# Substitutions in a minibinder against ribonuclease VapC

The target was ribonuclease VapC from Nitrosococcus.

Target sequence: MILVDTSVWIDFLRDRDTPGTQALNRILDRDYPFGITGIIYQEILQGADSPKSLRVLVDYFATQRFYHPLDKVDTYRRAAEIYGHCRRNGVTIRSTVDCLIAQIALEHNLFLLHSDRDFQLMKGCVPELREWLND

Starting minibinder: NDYSSGSSRAADKLQRLMPKKIPNLKRHLAERFESIVDNAGEMSDEELAEKLDEYREALSKFIDLVKKYNQ

Co-folded model of the target and the binder:
Amino acid sequence: MILVDTSVWIDFLRDRDTPGTQALNRILDRDYPFGITGIIYQEILQGADSPKSLRVLVDYFATQRFYHPLDKVDTYRRAAEIYGHCRRNGVTIRSTVDCLIAQIALEHNLFLLHSDRDFQLMKGCVPELREWLND
Amino acid sequence: NDYSSGSSRAADKLQRLMPKKIPNLKRHLAERFESIVDNAGEMSDEELAEKLDEYREALSKFIDLVKKYNQ
């Protein structure tokens, strides 16, 4: 199962040709199962500049497979532990929500498709984090 | 905020992709229902009711989507 991060969705929606959007196009063309988190959903919707655009984004993304924290409390603690572990190893993750997205990917055994420096740096100190590679 | 400047173009792109999404959603909803049925004996009545309510909401959203894109 593949978790597609906001960074790839934004590039895709703007018709940018990147390794991330090439991978997403293959996922869509081959009907590979994929999903999003509530955080990713919120970030995509926040980019809408009109009620009409927001309705189309909602229609498309609200029916996606959503991956949620497995535990209402422990998932957030474990996300904080990712941040602390990286920091002790000299890596400061800029976005606290990226630690939560990474923790959700870990606990659901997902491959993360992203184009974000935070996840790139995080992989160096969290080798368990699995990335969807462009094949 | 690069995304917000292109929001209407993004919406147009997604609207063109919506008809291809419908068969995939139908399959995923069927799998979701089968999972509920397969695990029903291991759920409390409250857990089962919650899962069925979630499924009904997802199905309702799917039906609304089909109505929008079959006209």
């Amino acid at each position: 199962m593949i978790l597609v991060d906001t960074s790839v969705w934004i590039d895709f929606l703007r018709d940018r040709d990147t390794p991330g959007t090439q991978a997403l196009n293959r996922i869509l063309d081959r009907d590979y199962p994929f999903g999003i988190t509530g955080i990713i959903y919120q970030e995509i919707l926040q980019g809408a500049d009109s009620p009409k655009s927001l309705r189309v984004l909602v229609d498309y993304f609200a029916t996606q497979r959503f991956y949620h924290p497995l535990d209402k409390v422990d998932t957030y603690r474990r996300a904080a532990e990712i941040y602390g572990h990286c920091r002790r190893n000299g890596v400061t993750i800029r976005s606290t929500v990226d630690c939560l997205i990474a923790q959700i990917a870990l606990e659901h055994n997902l491959f993360l498709l992203h184009s974000d420096r935070d996840f790139q740096l995080m992989k160096g100190c969290v080798p368990e984090l699995r990335e969807w590679l462009n094949d | 905020n690069d995304y917000s400047s292109g929001s209407s173009r993004a919406a147009d792109k997604l609207q063109r992709l919506m008809p291809k999404k419908i068969p995939n959603l139908k399959r995923h909803l069927a799998e979701r229902f089968e999972s509920i049925v397969d695990n029903a004996g291991e759920m409390s009545d409250e857990e089962l009711a919650e899962k069925l309510d979630e499924y009904r909401e997802a199905l309702s959203k799917f039906i609304d989507l089909v109505k929008k894109y079959n006209q």

All structures and binding outcomes here are a model's in silico predictions, not measurements.

## Step 1: Ser7 to Tyr and Met18 to Tyr

Relative to the starting design, Ser7 to Tyr with Met18 to Tyr gave a poorer predicted binder. Both positions lay in the binder's first helix. Ser7 had hydrogen-bonded to target Asp49 and Ser53, while Met18 had rested against target Asp59 and Tyr60. Rigid rings may have been too bulky for these sites, but the variant could not be placed reliably, and neither substitution could be singled out.

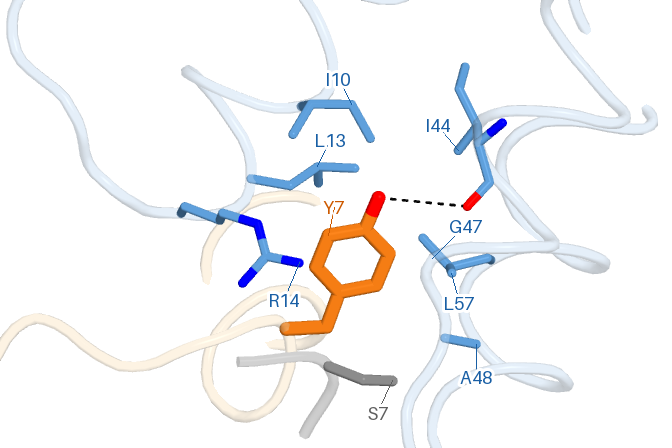
Binder Ser7 to Tyr near target Gly47 and Ala48, with the old side chain gray, the new one orange and target residues blue. Dashes in these pictures mark polar contacts in a single prediction; the text goes by what most predictions agree on, which may be fewer bonds.

## Step 2: Lys13 to Phe

Per the model, Lys13 to Phe probably impaired recognition of the target. This first-helix lysine had formed a salt bridge with target Asp15 and both touched target Phe12 and hydrogen-bonded to its backbone. The new pose was uncertain, but a phenyl ring offers neither charge nor a hydrogen bond donor, which plausibly explained the loss.

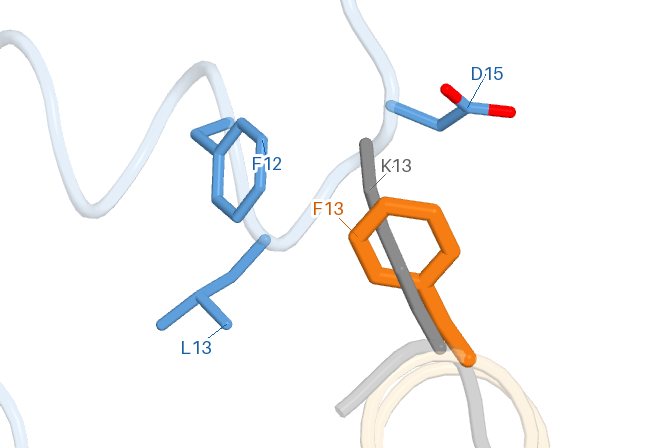
Binder Lys13 to Phe beside target Phe12, Leu13 and Asp15.

## Step 3: Ala11 to Ser, Met18 to Phe and Val37 to Leu

After Ala11 to Ser, Met18 to Phe and Val37 to Leu, the binder was expected to hold the target more loosely than the running best did. Ala11 had nestled against target Ser53 and Val56, whereas Val37 had no lasting contact. Added polarity at 11 or a ring at 18 could have disturbed the fit, though no dependable structure settled the matter.

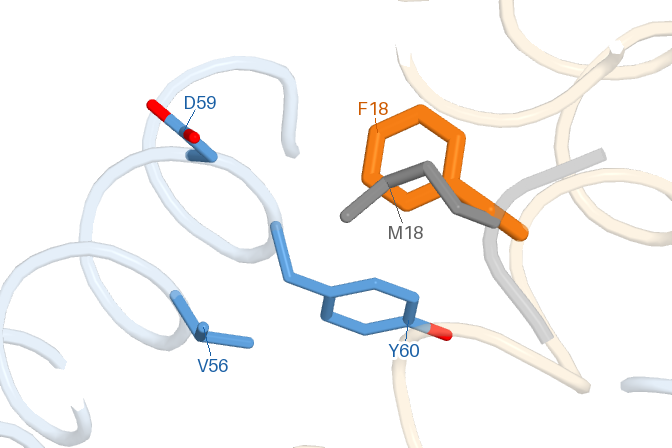
Binder Met18 to Phe with target Val56, Asp59 and Tyr60.

## Step 4: Tyr3 to Phe, Gly6 to Ile and Lys68 to Arg

The computed verdict on Tyr3 to Phe, Gly6 to Ile and Lys68 to Arg was that they were inconsequential together, and none was kept. Tyr3, in the binder's opening loop, had lain against target Ile10, Leu13, Ile44 and Gly47 and hydrogen-bonded to the Ile44 backbone. Phe3 and Ile6 only brushed the target. In the second helix, Arg68 preserved the salt bridge to target Asp59 but sat near the similarly charged target Arg55. The thinner contacts did not explain the even result.

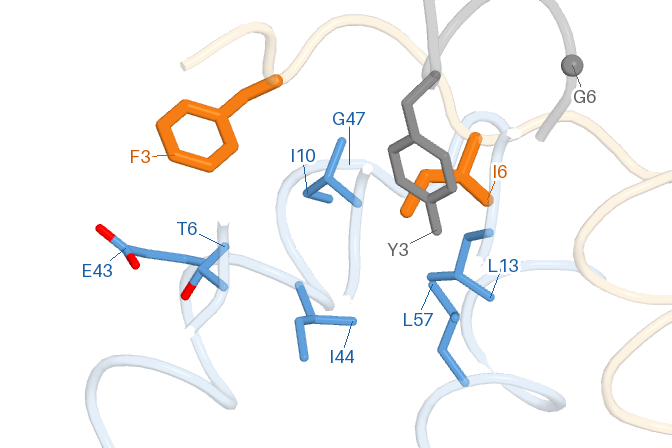
Binder Tyr3 to Phe and Gly6 to Ile near target Ile10, Leu13 and Ile44, with the old binder laid onto the new pose.

## Step 5: Ser7 to Phe, Leu17 to Trp and Lys61 to Ser

Compared with the running best, Ser7 to Phe, Leu17 to Trp and Lys61 to Ser made a poorer binder in the model. Leu17 had leaned on target Phe12, and Lys61 had only grazed target Thr63. With no trustworthy pose, losing the Ser7 hydroxyl and crowding the interface with rings remained only possible causes.

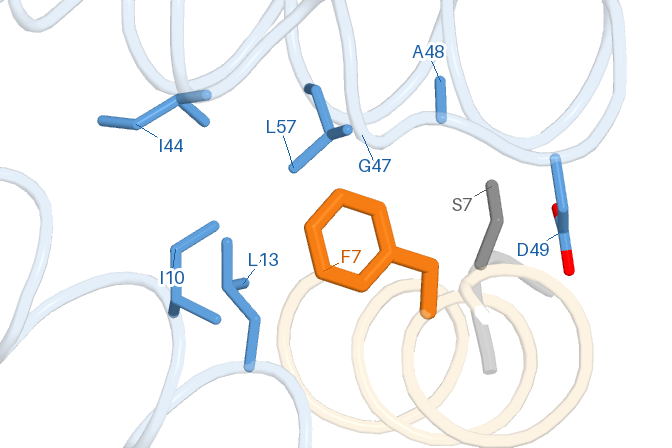
Binder Ser7 to Phe near target Gly47, Ala48 and Asp49.

## Step 6: Lys13 to Ser, Lys21 to Ala and Asn24 to Arg

Lys13 to Ser, Lys21 to Ala and Asn24 to Arg probably weakened recognition, according to the model. Lys21 had lain along target Tyr60 and hydrogen-bonded to its backbone and to target Thr63, while Asn24 had bonded to target Asp31. The variant's placement was unresolved, but serine and alanine presumably could not replace the reach and charge of the lysines.

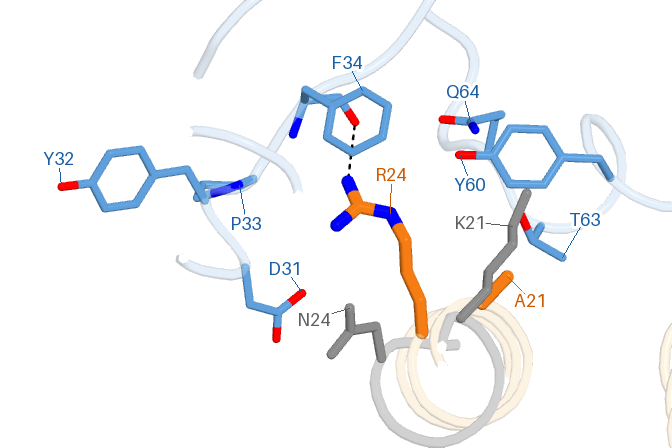
Binder Asn24 to Arg and Lys21 to Ala with target Asp31, Tyr60 and Thr63.

## Step 7: Leu17 to Ile and Leu65 to Glu

With Leu17 to Ile and Leu65 to Glu, the predicted hold was looser than that of the running best, still the starting design. Leu65, in the second helix, had sat against target Asp59, so a glutamate there risked charge repulsion. Isoleucine's different branching might also have fitted target Phe12 less well. No reliable pose supported either reading.

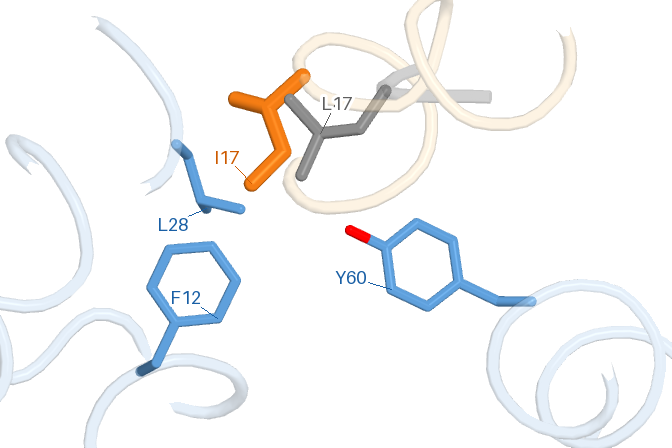
Binder Leu17 to Ile near target Phe12, Leu28 and Tyr60, with the variant laid onto the earlier design's pose.

## Step 8: Gln15 to Leu

Gln15 to Leu was computed to be beneficial, and the variant became the running best. Both side chains reached from the first helix to target Val56. Leucine likely suited that nonpolar partner better, since it can be buried without stripping water from an amide. The gain came even though binder Met18 lost contact with target Asp59.

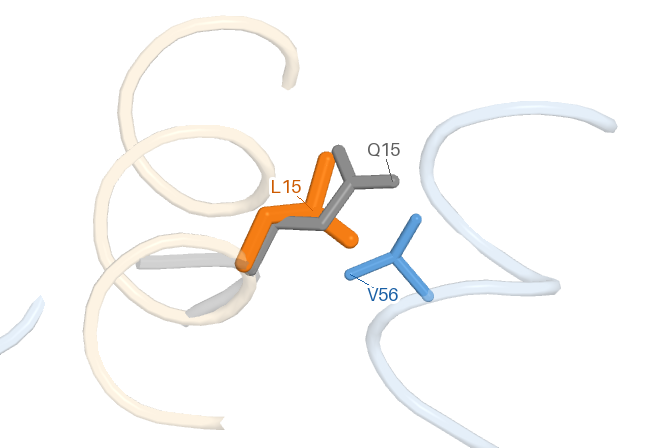
Binder Gln15 to Leu beside target Val56.

## Step 9: Tyr3 to Phe, Ala11 to Val and Lys61 to Met

Relative to the new running best, Tyr3 to Phe, Ala11 to Val and Lys61 to Met produced a far poorer predicted binder. Tyr3 had hydrogen-bonded to the target Ile44 backbone, Ala11 had fitted against target Ser53 and Val56, and Lys61 had been marginal. The missing hydroxyl or valine's bulk might have mattered, but the complex was too uncertain to tell.

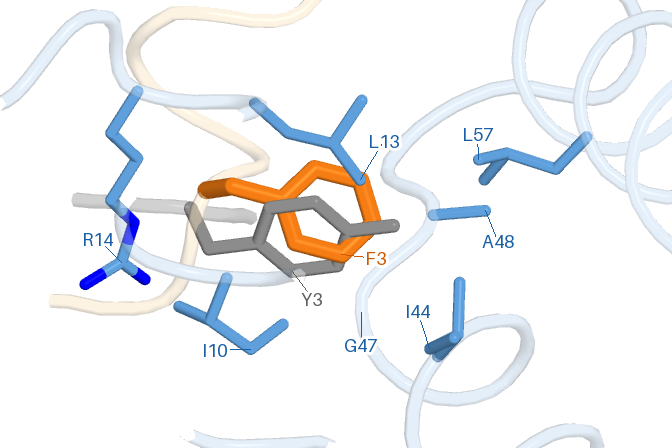
Binder Tyr3 to Phe near target Ile10, Ile44 and Gly47.

## Step 10: Tyr69 to Phe

The model suggested that Tyr69 to Phe probably impaired recognition. In the running best, this second-helix tyrosine had touched and hydrogen-bonded to target Asp59. Phe69 kept no steady contact, and binder Leu65 and Lys68 also stopped packing against that aspartate. The hydroxyl apparently helped seat this end of the helix.

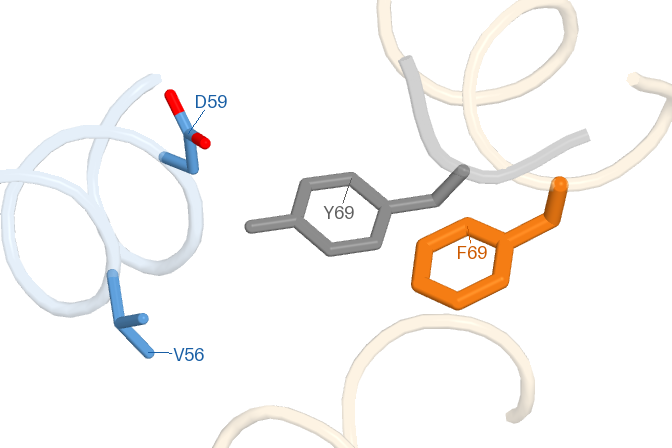
Binder Tyr69 to Phe with target Val56 and Asp59.

## Step 11: Lys20 to Leu and Leu25 to Thr

After Lys20 to Leu and Leu25 to Thr, the binder was predicted to hold on more tightly, and both were carried forward. Oddly, both first-helix sites made less contact: Leu20 lost the lysine's faint touch on target Asp29, and Thr25 merely skimmed target Thr63, where leucine had packed. Nearby, binder Lys21 gained a hydrogen bond to target Gln64, so the benefit may have been indirect.

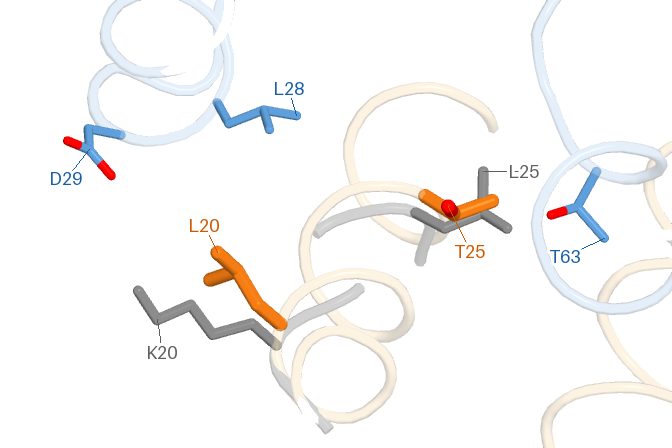
Binder Leu25 to Thr and Lys20 to Leu with target Leu28, Asp29 and Thr63.

## Step 12: Tyr3 to Phe

Tyr3 to Phe alone was judged strongly detrimental by the model. Tyr3 had no stable target contact in this running best, whereas Phe3 settled against target Arg14 and Gly47. Binder Ser7 traded its hydrogen bond with target Ser53 for one with the target Gly47 backbone, and binder Leu14 lost target Phe61. The more hydrophobic ring may have drawn the loop into a less favorable arrangement, though the even result of step 4 suggested that context mattered.

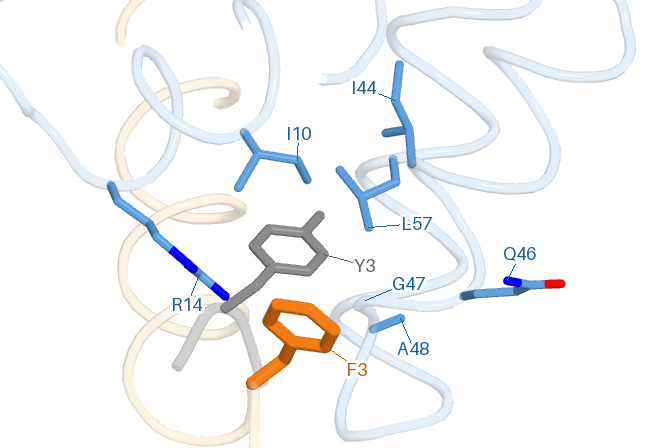
Binder Tyr3 to Phe near target Arg14, Ile44 and Gly47.

## Step 13: Ser7 to Gly, Pro23 to Ala and Glu31 to Gln

Ser7 to Gly, Pro23 to Ala and Glu31 to Gln made a better predicted binder, which became the running best. Gly7 gave up serine's bonds to target Asp49 and Ser53 for a backbone-to-backbone hydrogen bond with target Gly47, and binder Ser8 picked up Asp49. Positions 23 and 31 stayed off the interface, yet binder Leu20 now met target Leu28 and binder Asn24 bonded to that residue's backbone. Glycine may have allowed a closer approach, and removing proline may have regularized the first helix, but neither was tested alone.

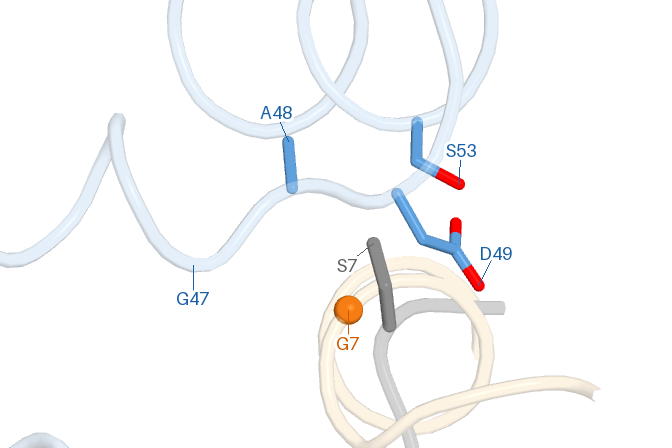
Binder Ser7 to Gly with target Gly47, Ala48, Asp49 and Ser53.

## Step 14: His28 to Gln, Arg32 to Glu and Asn70 to Gly

Per the model, His28 to Gln, Arg32 to Glu and Asn70 to Gly probably enhanced recognition, and all were kept. Gln28 retained histidine's hydrogen bond to target Asp31 without its packing. Position 32 in the first helix and position 70 in the tail had no steady target contact before or after, and binder Lys68 came near the positive target Arg55. These contacts left the improvement unexplained.

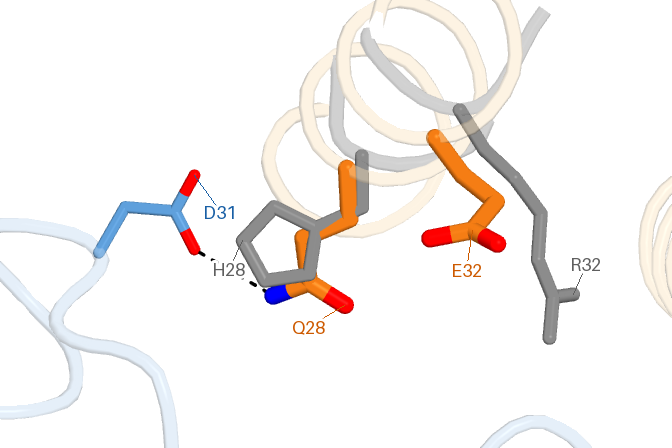
Binder His28 to Gln and Arg32 to Glu with target Asp31.

## Step 15: Ala10 to Gln, Leu17 to Trp and Lys21 to Phe

Following Ala10 to Gln, Leu17 to Trp and Lys21 to Phe, the modelled grip was far looser than that of the running best. Ala10 had touched only target Leu13, while Gln10 added hydrogen bonds to target Gly47, Asp49 and Ser53. Both new rings met target Phe12, but Phe21 lacked lysine's bonds to target Tyr60 and Gln64. The binder shifted, separating its Ala11 from target Val56 and its Leu14 from target Tyr60. The larger side chains seemingly gained local contacts at the expense of the overall fit.

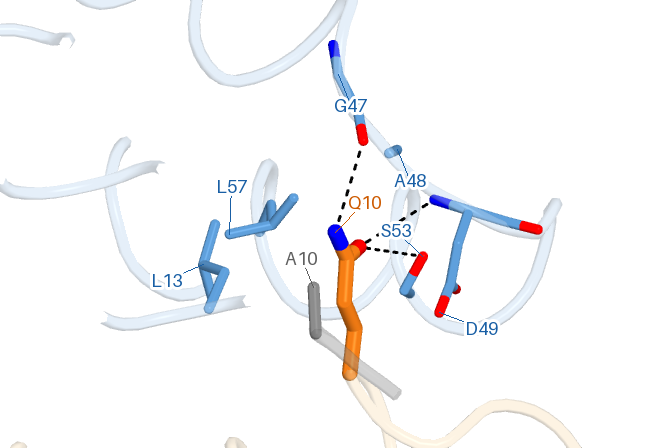
Binder Ala10 to Gln among target Leu13, Gly47, Asp49 and Ser53.

## Step 16: Lys13 to Trp

The predicted effect of Lys13 to Trp was detrimental. Tryptophan kept the hydrogen bond to the target Phe12 backbone and added contact with target Leu13, but lost the salt bridge to target Asp15. Binder Ser8 also swapped its bond to target Asp49 for one to target Ser53. As in step 2, the positive charge appeared to be worth more than extra nonpolar surface.

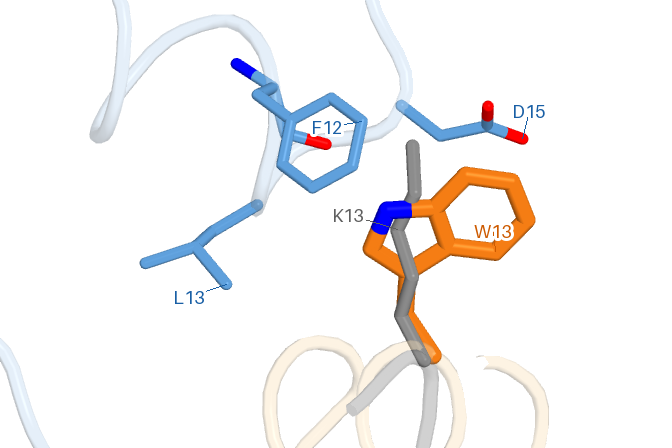
Binder Lys13 to Trp beside target Phe12, Leu13 and Asp15.

## Step 17: Gly6 to Ala and Leu15 to Phe

Relative to the running best, Gly6 to Ala with Leu15 to Phe gave an equivalent predicted binder, and the pair was not adopted. Ala6 lost a glancing contact with target Asp49, and Phe15 touched target Val56 more lightly than leucine had. Position 15 seemed to tolerate another hydrophobic residue, with no evident reward for size.

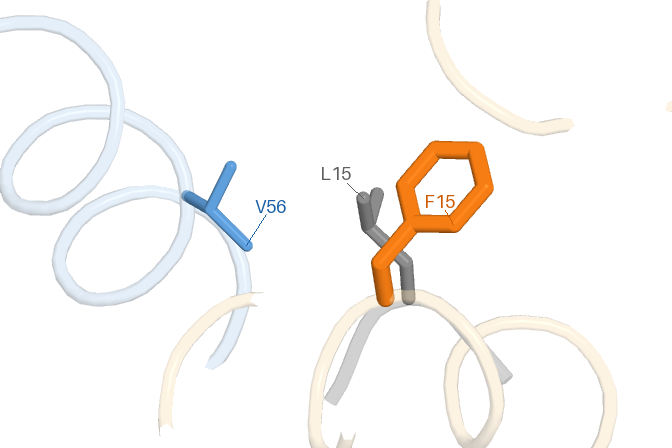
Binder Leu15 to Phe beside target Val56.

## Step 18: Ser5 to Lys, Lys13 to Phe and Met18 to Val

By the model's estimate, Ser5 to Lys, Lys13 to Phe and Met18 to Val probably impaired recognition severely. Lys5, in the loop, lost serine's slight contact with target Asp49. Phe13 still lay against target Phe12 and Asp15, but without the hydrogen bond or salt bridge. The shorter Val18 scarcely reached target Tyr60, and binder Thr25 lost a hydrogen bond it had by then formed with target Thr63. Several losses likely added up.

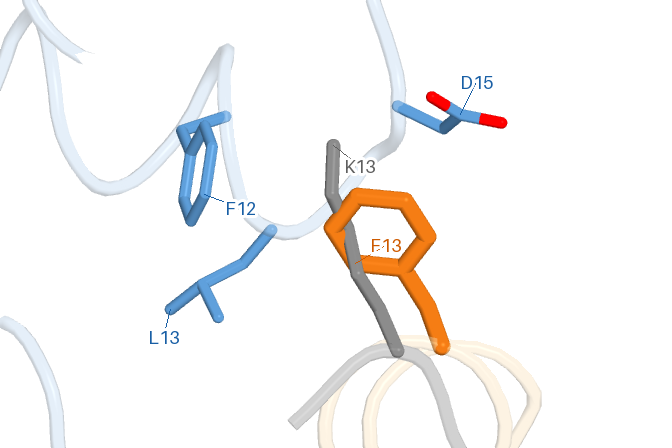
Binder Lys13 to Phe with target Phe12, Leu13 and Asp15.

## The final design and what the target favors

The overall best was the step 14 design, predicted to bind far better than the start and with a confidently modelled interface. It carried Ser7 to Gly, Gln15 to Leu, Lys20 to Leu, Pro23 to Ala, Leu25 to Thr, His28 to Gln, Glu31 to Gln, Arg32 to Glu and Asn70 to Gly.

Final sequence: NDYSSGGSRAADKLLRLMPLKIANTKRQLAQEFESIVDNAGEMSDEELAEKLDEYREALSKFIDLVKKYGQ

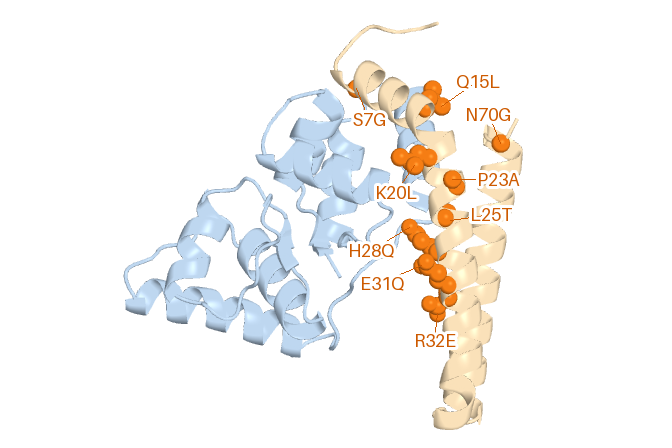
The whole final complex, with the target pale blue, the binder pale orange and side chains that differ from the start as orange spheres.

The predictions favored a first helix with a nonpolar, nonaromatic face. Small Ala10 and Ala11 fitted against target Leu13 and Val56, respectively, and Leu14 met target Leu13, Leu57 and Tyr60. Binder Leu15, Leu17, Met18 and Leu20 covered target Val56, Phe12, Tyr60 and Leu28, in that order. Only the gain from Leu15 was shown in isolation; glycine at 7 and alanine at 23 were favored as part of a group.

Around that face, the model favored specific polar partners: Lys13 for target Asp15 and the Phe12 backbone, Lys21 for target Tyr60 and Gln64, Thr25 for target Thr63, and Asn24, Arg27 and Gln28 around target Asp31. On the second helix, Leu65, positive Lys68 and the Tyr69 hydroxyl gathered on target Asp59.

The clearest things to avoid, by these predictions, were aromatic replacements for binder Lys13 and phenylalanine in place of Tyr69 or, depending on context, Tyr3. Rings at binder positions 7, 17, 18 and 21 and an acid at 65 also appeared only in poorer variants, though always alongside other substitutions.